The target is RsfS, a bacterial ribosomal silencing factor that keeps the two ribosomal subunits from joining. The site is a largely hydrophobic patch of strands bordered by helical segments and loops, and the binder is a helical minibinder of 86 residues. All structures and binding effects here are model predictions, not experimental results.

Target sequence: MTANEIALTAVKALDSKKGQDIKCLETGHLTTLADYFVLCTATSTTQIKALADVCEKALKDAGEPPHHVEGHRGGTWILLDFSSVVVHIFNEEAREFYDLERLWSDAAPVDLSGVLTEN

Starting binder: SLRDAIYAVKDLAKKLAAEHEAAAEGDEDEGSPFSPGNLGSLLYVAKVQVDFFRKRLKSLSDERERRDVERIIKLLEEIIEKVESQ

The first variant has leucine in place of Phe34, a loop residue lying against target Phe97 and Tyr98, and isoleucine in place of Phe52, which meets target Leu30 from helix 2. It ranks far higher, and both mutations are kept. Leu34 retains only Phe97, while Ile52 reaches target Thr31 as well as Leu30. Smaller hydrophobic groups may let the binder seat better, though neither mutation can be credited alone.

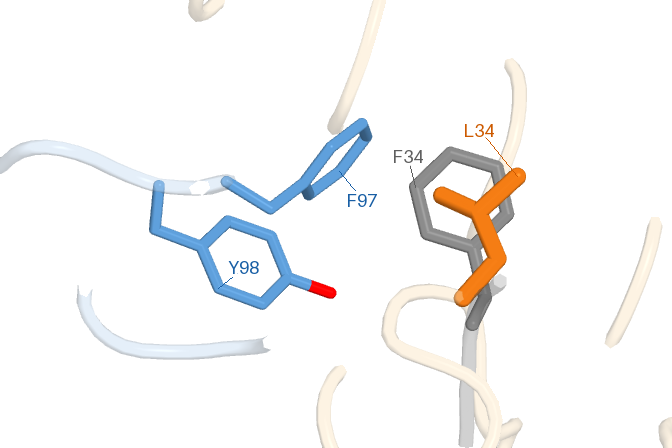
Leucine (orange) in place of Phe34 (gray), with target Phe97 and Tyr98 in blue. Only one of the repeated predictions is pictured each time, with dashes for its possible hydrogen bonds; the text follows the consensus of the predictions, so the two can differ.

Next come isoleucine in place of Pro33 and valine in place of Ser41. The loop proline touches target Phe97 and hydrogen-bonds through its backbone to Tyr98, while the helix 2 serine rests on target Trp77 and Leu79. The modelled interface deteriorates sharply. Ile33 adds target Glu93 and Ala94 but loses the hydrogen bond, and Val41 adds target Glu70. The branched side chains may fit poorly despite touching more.

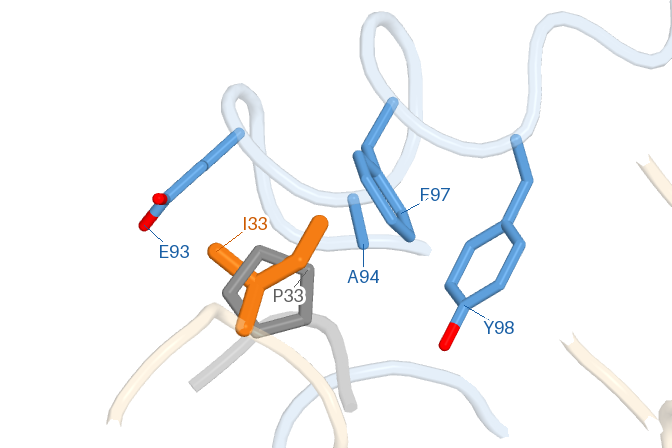
Isoleucine in place of Pro33, with target Glu93, Ala94, Phe97 and Tyr98.

Leucine in place of Ser32, a loop residue grazing target Thr76, is paired with lysine in place of Ser41, over target Trp77 and Leu79. This is expected to be a weaker binder. Leu32 finds no stable partner, and Lys41 adds target Glu70, Ile78 and a hydrogen bond to the Trp77 backbone. Binder Pro33 and Lys55 lose hydrogen bonds, suggesting a shifted fit.

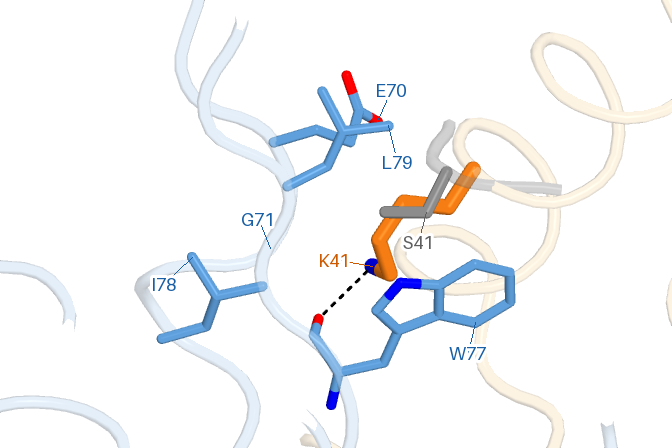
Lysine in place of Ser41, with target Glu70, Trp77, Ile78 and Leu79.

Another variant has isoleucine in place of Ser41, again over target Trp77 and Leu79, and lysine in place of Ile52, which contacts target Leu30 and Thr31. It ranks lower. Ile41 adds target Glu70 and Ile78, and Lys52 forms a salt bridge with target Asp106. Binder Val45 and Gln49 lose their hold on target Trp104, which may outweigh those gains.

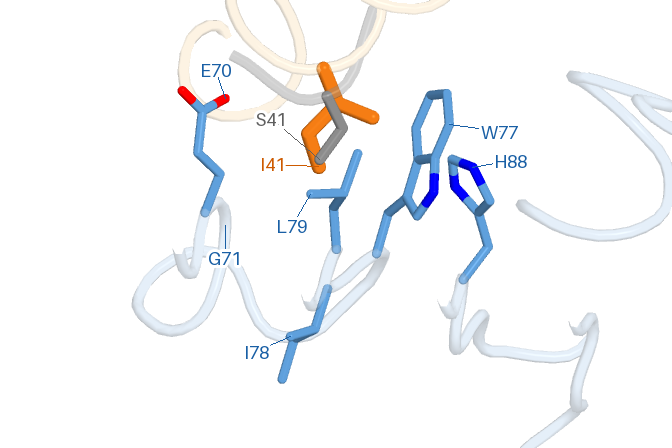
Isoleucine in place of Ser41, with target Glu70, Trp77, Ile78 and Leu79.

In helix 1, lysine goes in place of Ala5, which has no consistent target contact. The mutation is predicted to be tolerated, with no clear gain, and is not kept. Lys5 forms a salt bridge with target Asp106, but exposed charge pairs often add little because water competes for them.

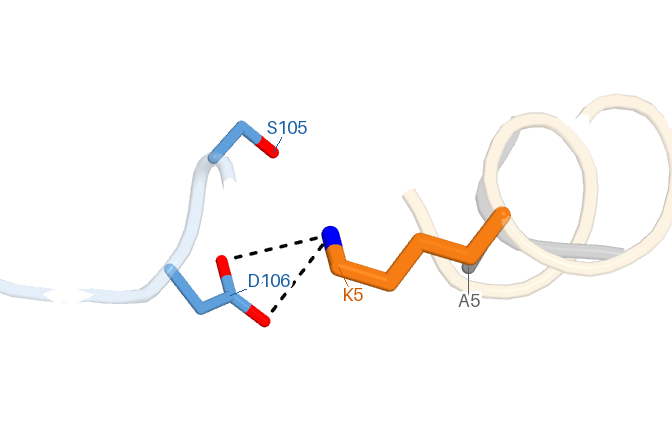
Lysine in place of Ala5, with target Ser105 and Asp106.

Alanine in place of Pro33 changes the loop residue that meets target Phe97 and Tyr98. The ranking hardly moves, and proline stays. Ala33 makes no lasting contact, so the proline's interactions appear dispensable.

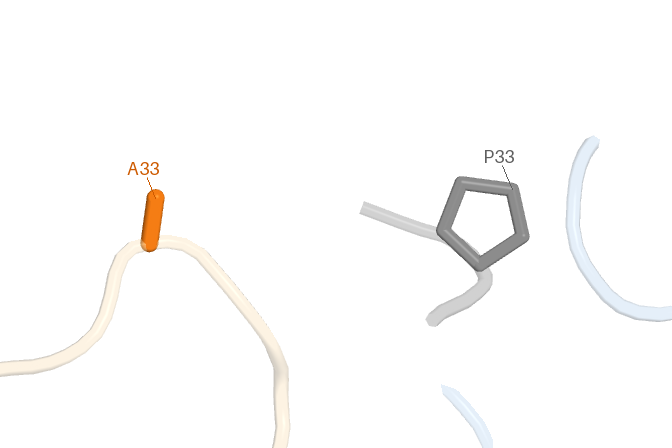
Alanine in place of Pro33, with the old binder laid onto the new pose and no target residue near enough to draw.

Glutamate in place of Lys15 comes with arginine in place of Lys55. From helix 1, Lys15 lies against target Phe97 and Tyr98 and hydrogen-bonds to the Phe97 backbone. From helix 2, Lys55 touches target Leu30 and bonds to the His29 backbone. The pair is predicted to be severely damaging. The binder cannot be placed reliably, so there are no new contacts to interpret. One possible cause is that glutamate cannot donate a hydrogen bond to a backbone carbonyl as lysine can.

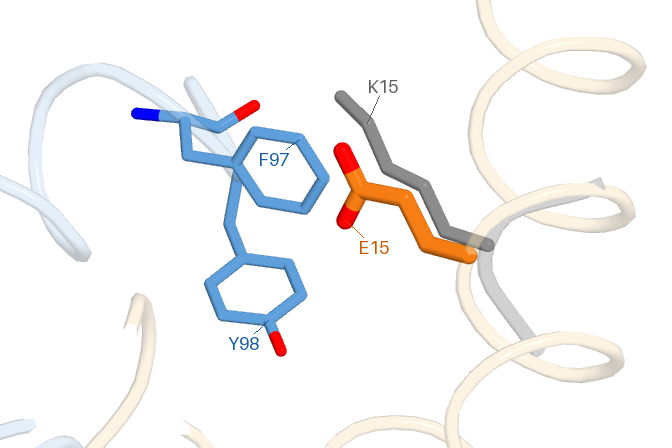
Glutamate in place of Lys15, laid onto the earlier design's pose, with target Phe97 and Tyr98.

Helix 2 then takes phenylalanine in place of Asn38 and tryptophan in place of Lys47. Asn38 hydrogen-bonds to target Thr76 and Tyr98 and lies against Trp77, whereas Lys47 only brushes target Leu33. The variant ranks far lower. Phe38 touches Trp77 and Tyr98 without the hydrogen bonds, Trp47 remains peripheral, and binder Pro33 loses its contacts. The lost polar fit at position 38 is a plausible cause.

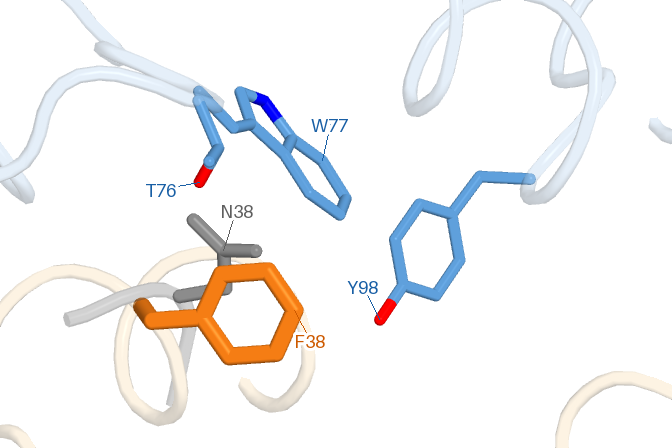
Phenylalanine in place of Asn38, with target Thr76, Trp77 and Tyr98.

Lysine in place of Ala5 returns, now with serine in place of Val9, also in helix 1. The alanine has no regular partner, and the valine skims target Leu103. The pair is predicted to boost binding, giving a new best design so far. Lys5 again pairs with target Asp106, and Ser9 scarcely reaches Leu103. Since Lys5 alone was neutral, the serine seems to matter, by itself or in combination, but the contacts do not show why.

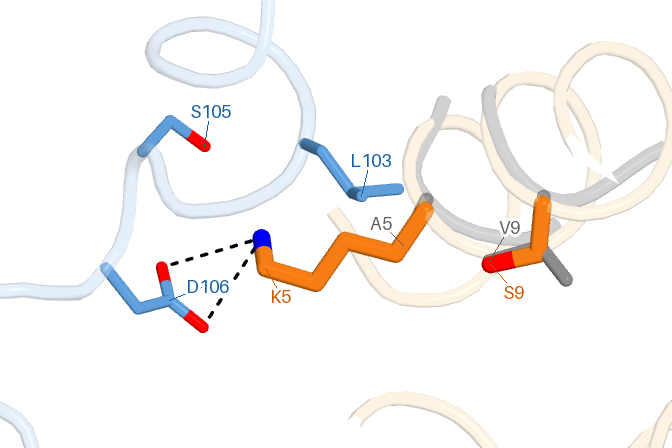
Lysine in place of Ala5 and serine in place of Val9, with target Leu103, Ser105 and Asp106.

On that background, helix 2 receives tryptophan in place of Tyr44, which covers target Leu79 and Val86, and leucine in place of Ile52, beside target Leu30 and Thr31. The modelled interface deteriorates. Trp44 keeps only Leu79 and Leu52 only Leu30, suggesting that shape counts as well as hydrophobicity.

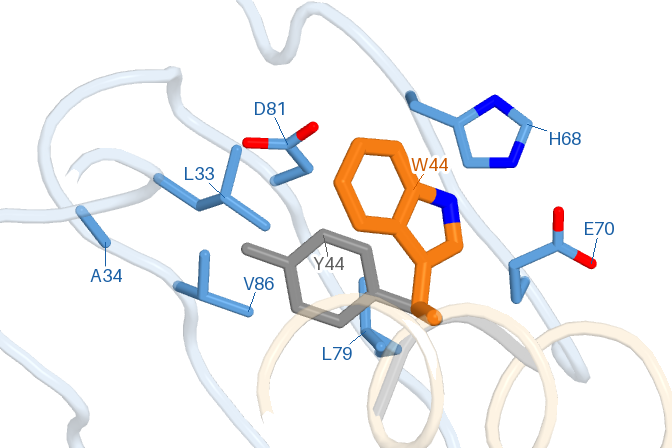
Tryptophan in place of Tyr44, with target residues including Leu33, Glu70, Leu79 and Val86.

Alanine in place of Gly37 adds a methyl group where helix 2 grazes target Gly71 and Gly74. It ranks about the same and is not adopted. Ala37 makes the same faint contacts, so there seems to be room for the methyl but little for it to grip.

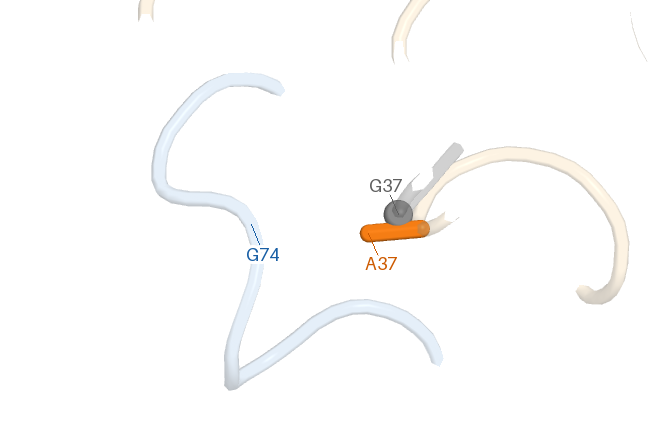
Alanine in place of Gly37, with target Gly74.

Arginine in place of Asn38 is combined with leucine in place of Asp51, further along helix 2. Asn38 hydrogen-bonds to target Thr76 and Tyr98, and Asp51 to target Thr31 and Thr32. This is expected to be a much weaker binder. Arg38 holds only Tyr98, and Leu51 touches only target Leu33. Losing hydrogen bonds to both target loops probably hurts, although the two effects cannot be separated.

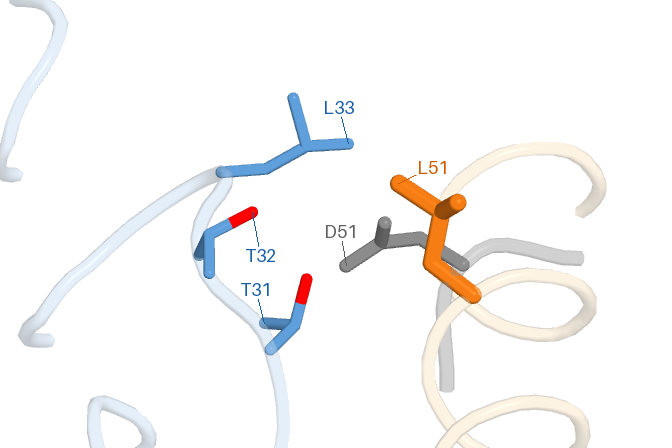
Leucine in place of Asp51, with target Thr31, Thr32 and Leu33.

The middle of helix 2 gets phenylalanine in place of Val45 and alanine in place of Gln49. The valine sits among target Trp77, Leu100 and Trp104, while the glutamine touches target Leu103 and hydrogen-bonds to Trp104. The pair is predicted to diminish binding greatly. Phe45 also reaches target Phe37 and His88, and Ala49 keeps Leu103 without the hydrogen bond. Crowding by the ring, the missing bond or both could be responsible.

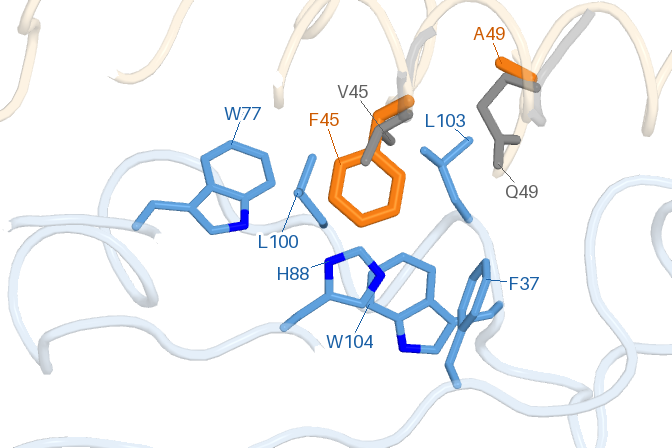
Phenylalanine in place of Val45 and alanine in place of Gln49, with target Phe37, Trp77, His88, Leu100, Leu103 and Trp104.

In helix 1, methionine goes in place of Lys5, the partner of target Asp106, and glutamate in place of Tyr7, which just reaches target Arg102. The ranking is essentially unchanged, and neither is kept. Met5 makes only glancing contacts and Glu7 none that persist. Binder Arg56 now pairs with Asp106, perhaps compensating.

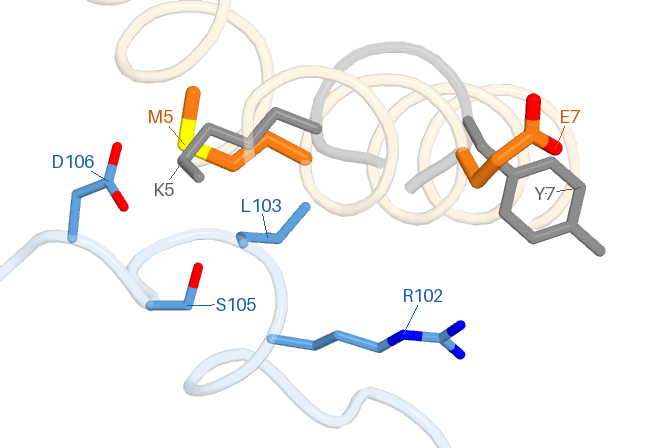
Methionine in place of Lys5 and glutamate in place of Tyr7, with target Arg102, Leu103, Ser105 and Asp106.

Valine in place of Glu19 alters a helix 1 residue that hydrogen-bonds to target Tyr98. The variant ranks higher and is kept. Val19 only brushes Tyr98, and binder Asn38 also loses its bond to that tyrosine, so the contacts do not explain the gain. Removing a charge beside an aromatic patch might lower the cost of shedding water.

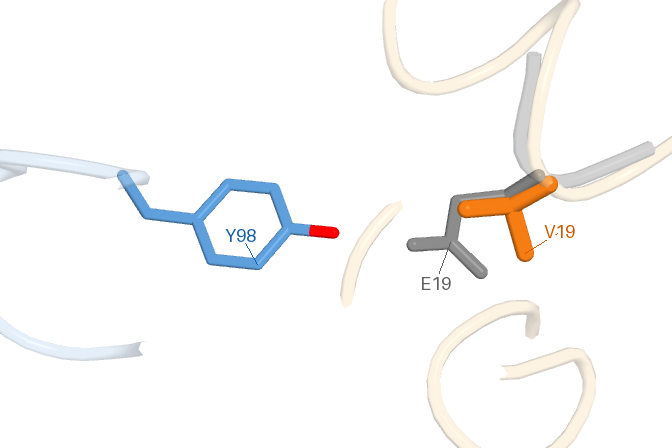
Valine in place of Glu19, with target Tyr98.

Serine in place of Val48 changes a helix 2 residue surrounded by target Thr31, Leu33, Phe37 and Trp104. It is predicted to diminish binding. Ser48 loses Phe37 and hardly reaches the others, probably because it is too small and polar for this hollow.

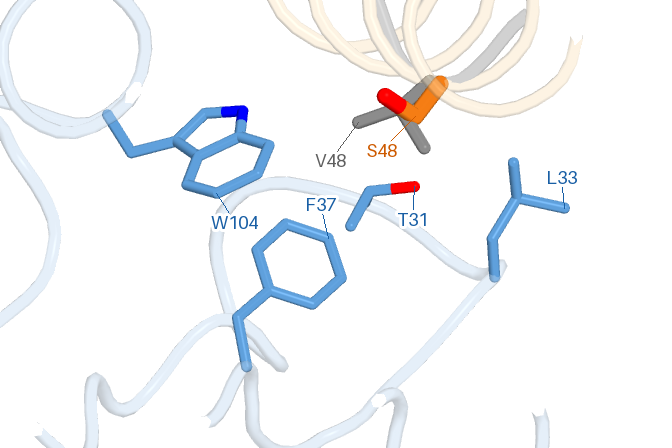
Serine in place of Val48, with target Thr31, Leu33, Phe37 and Trp104.

The best design overall carries Lys5, Ser9, Val19, Leu34 and Ile52. It ranks far above the start, and its interface is predicted with confidence.

Final binder: SLRDKIYASKDLAKKLAAVHEAAAEGDEDEGSPLSPGNLGSLLYVAKVQVDIFRKRLKSLSDERERRDVERIIKLLEEIIEKVESQ

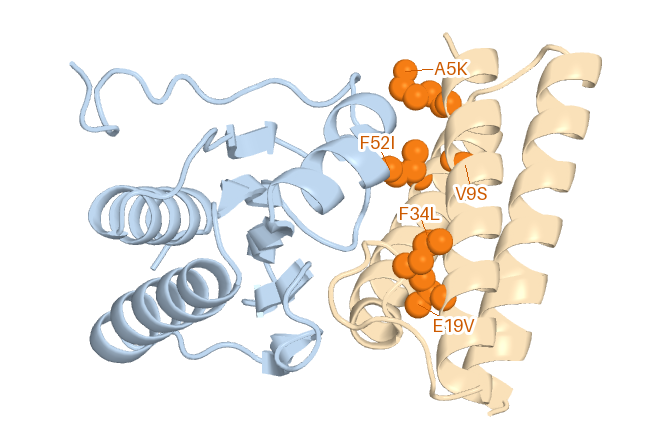
The final complex, with the target pale blue, the binder pale orange and side chains that differ from the start as orange spheres.

For this target, the predictions favor a helix that lays well-fitted hydrophobic side chains across the site: binder Leu42 and Val45 on target Trp77, Tyr44 on target Leu79 and Val86, Val48 on target Phe37 and Trp104, and Ile52 on target Leu30. Of these, only Val48 is tested alone. Around them, the favored designs keep hydrogen bonds from binder Lys15, Asn38, Gln49, Asp51 and Lys55. They also have aliphatic residues at binder positions 19 and 34, near target Tyr98 and Phe97 respectively, and serine at 9 alongside lysine at 5.

The predictions argue against a small polar residue at binder position 48. With less certainty, because the mutations come in pairs, they also disfavor enlarging Ser41, Tyr44 or Val45, reversing the charge at 15, placing a charge at 52, and replacing the short polar side chains at 38 and 51. They favor preserving the central helix's fit over simply adding contacts.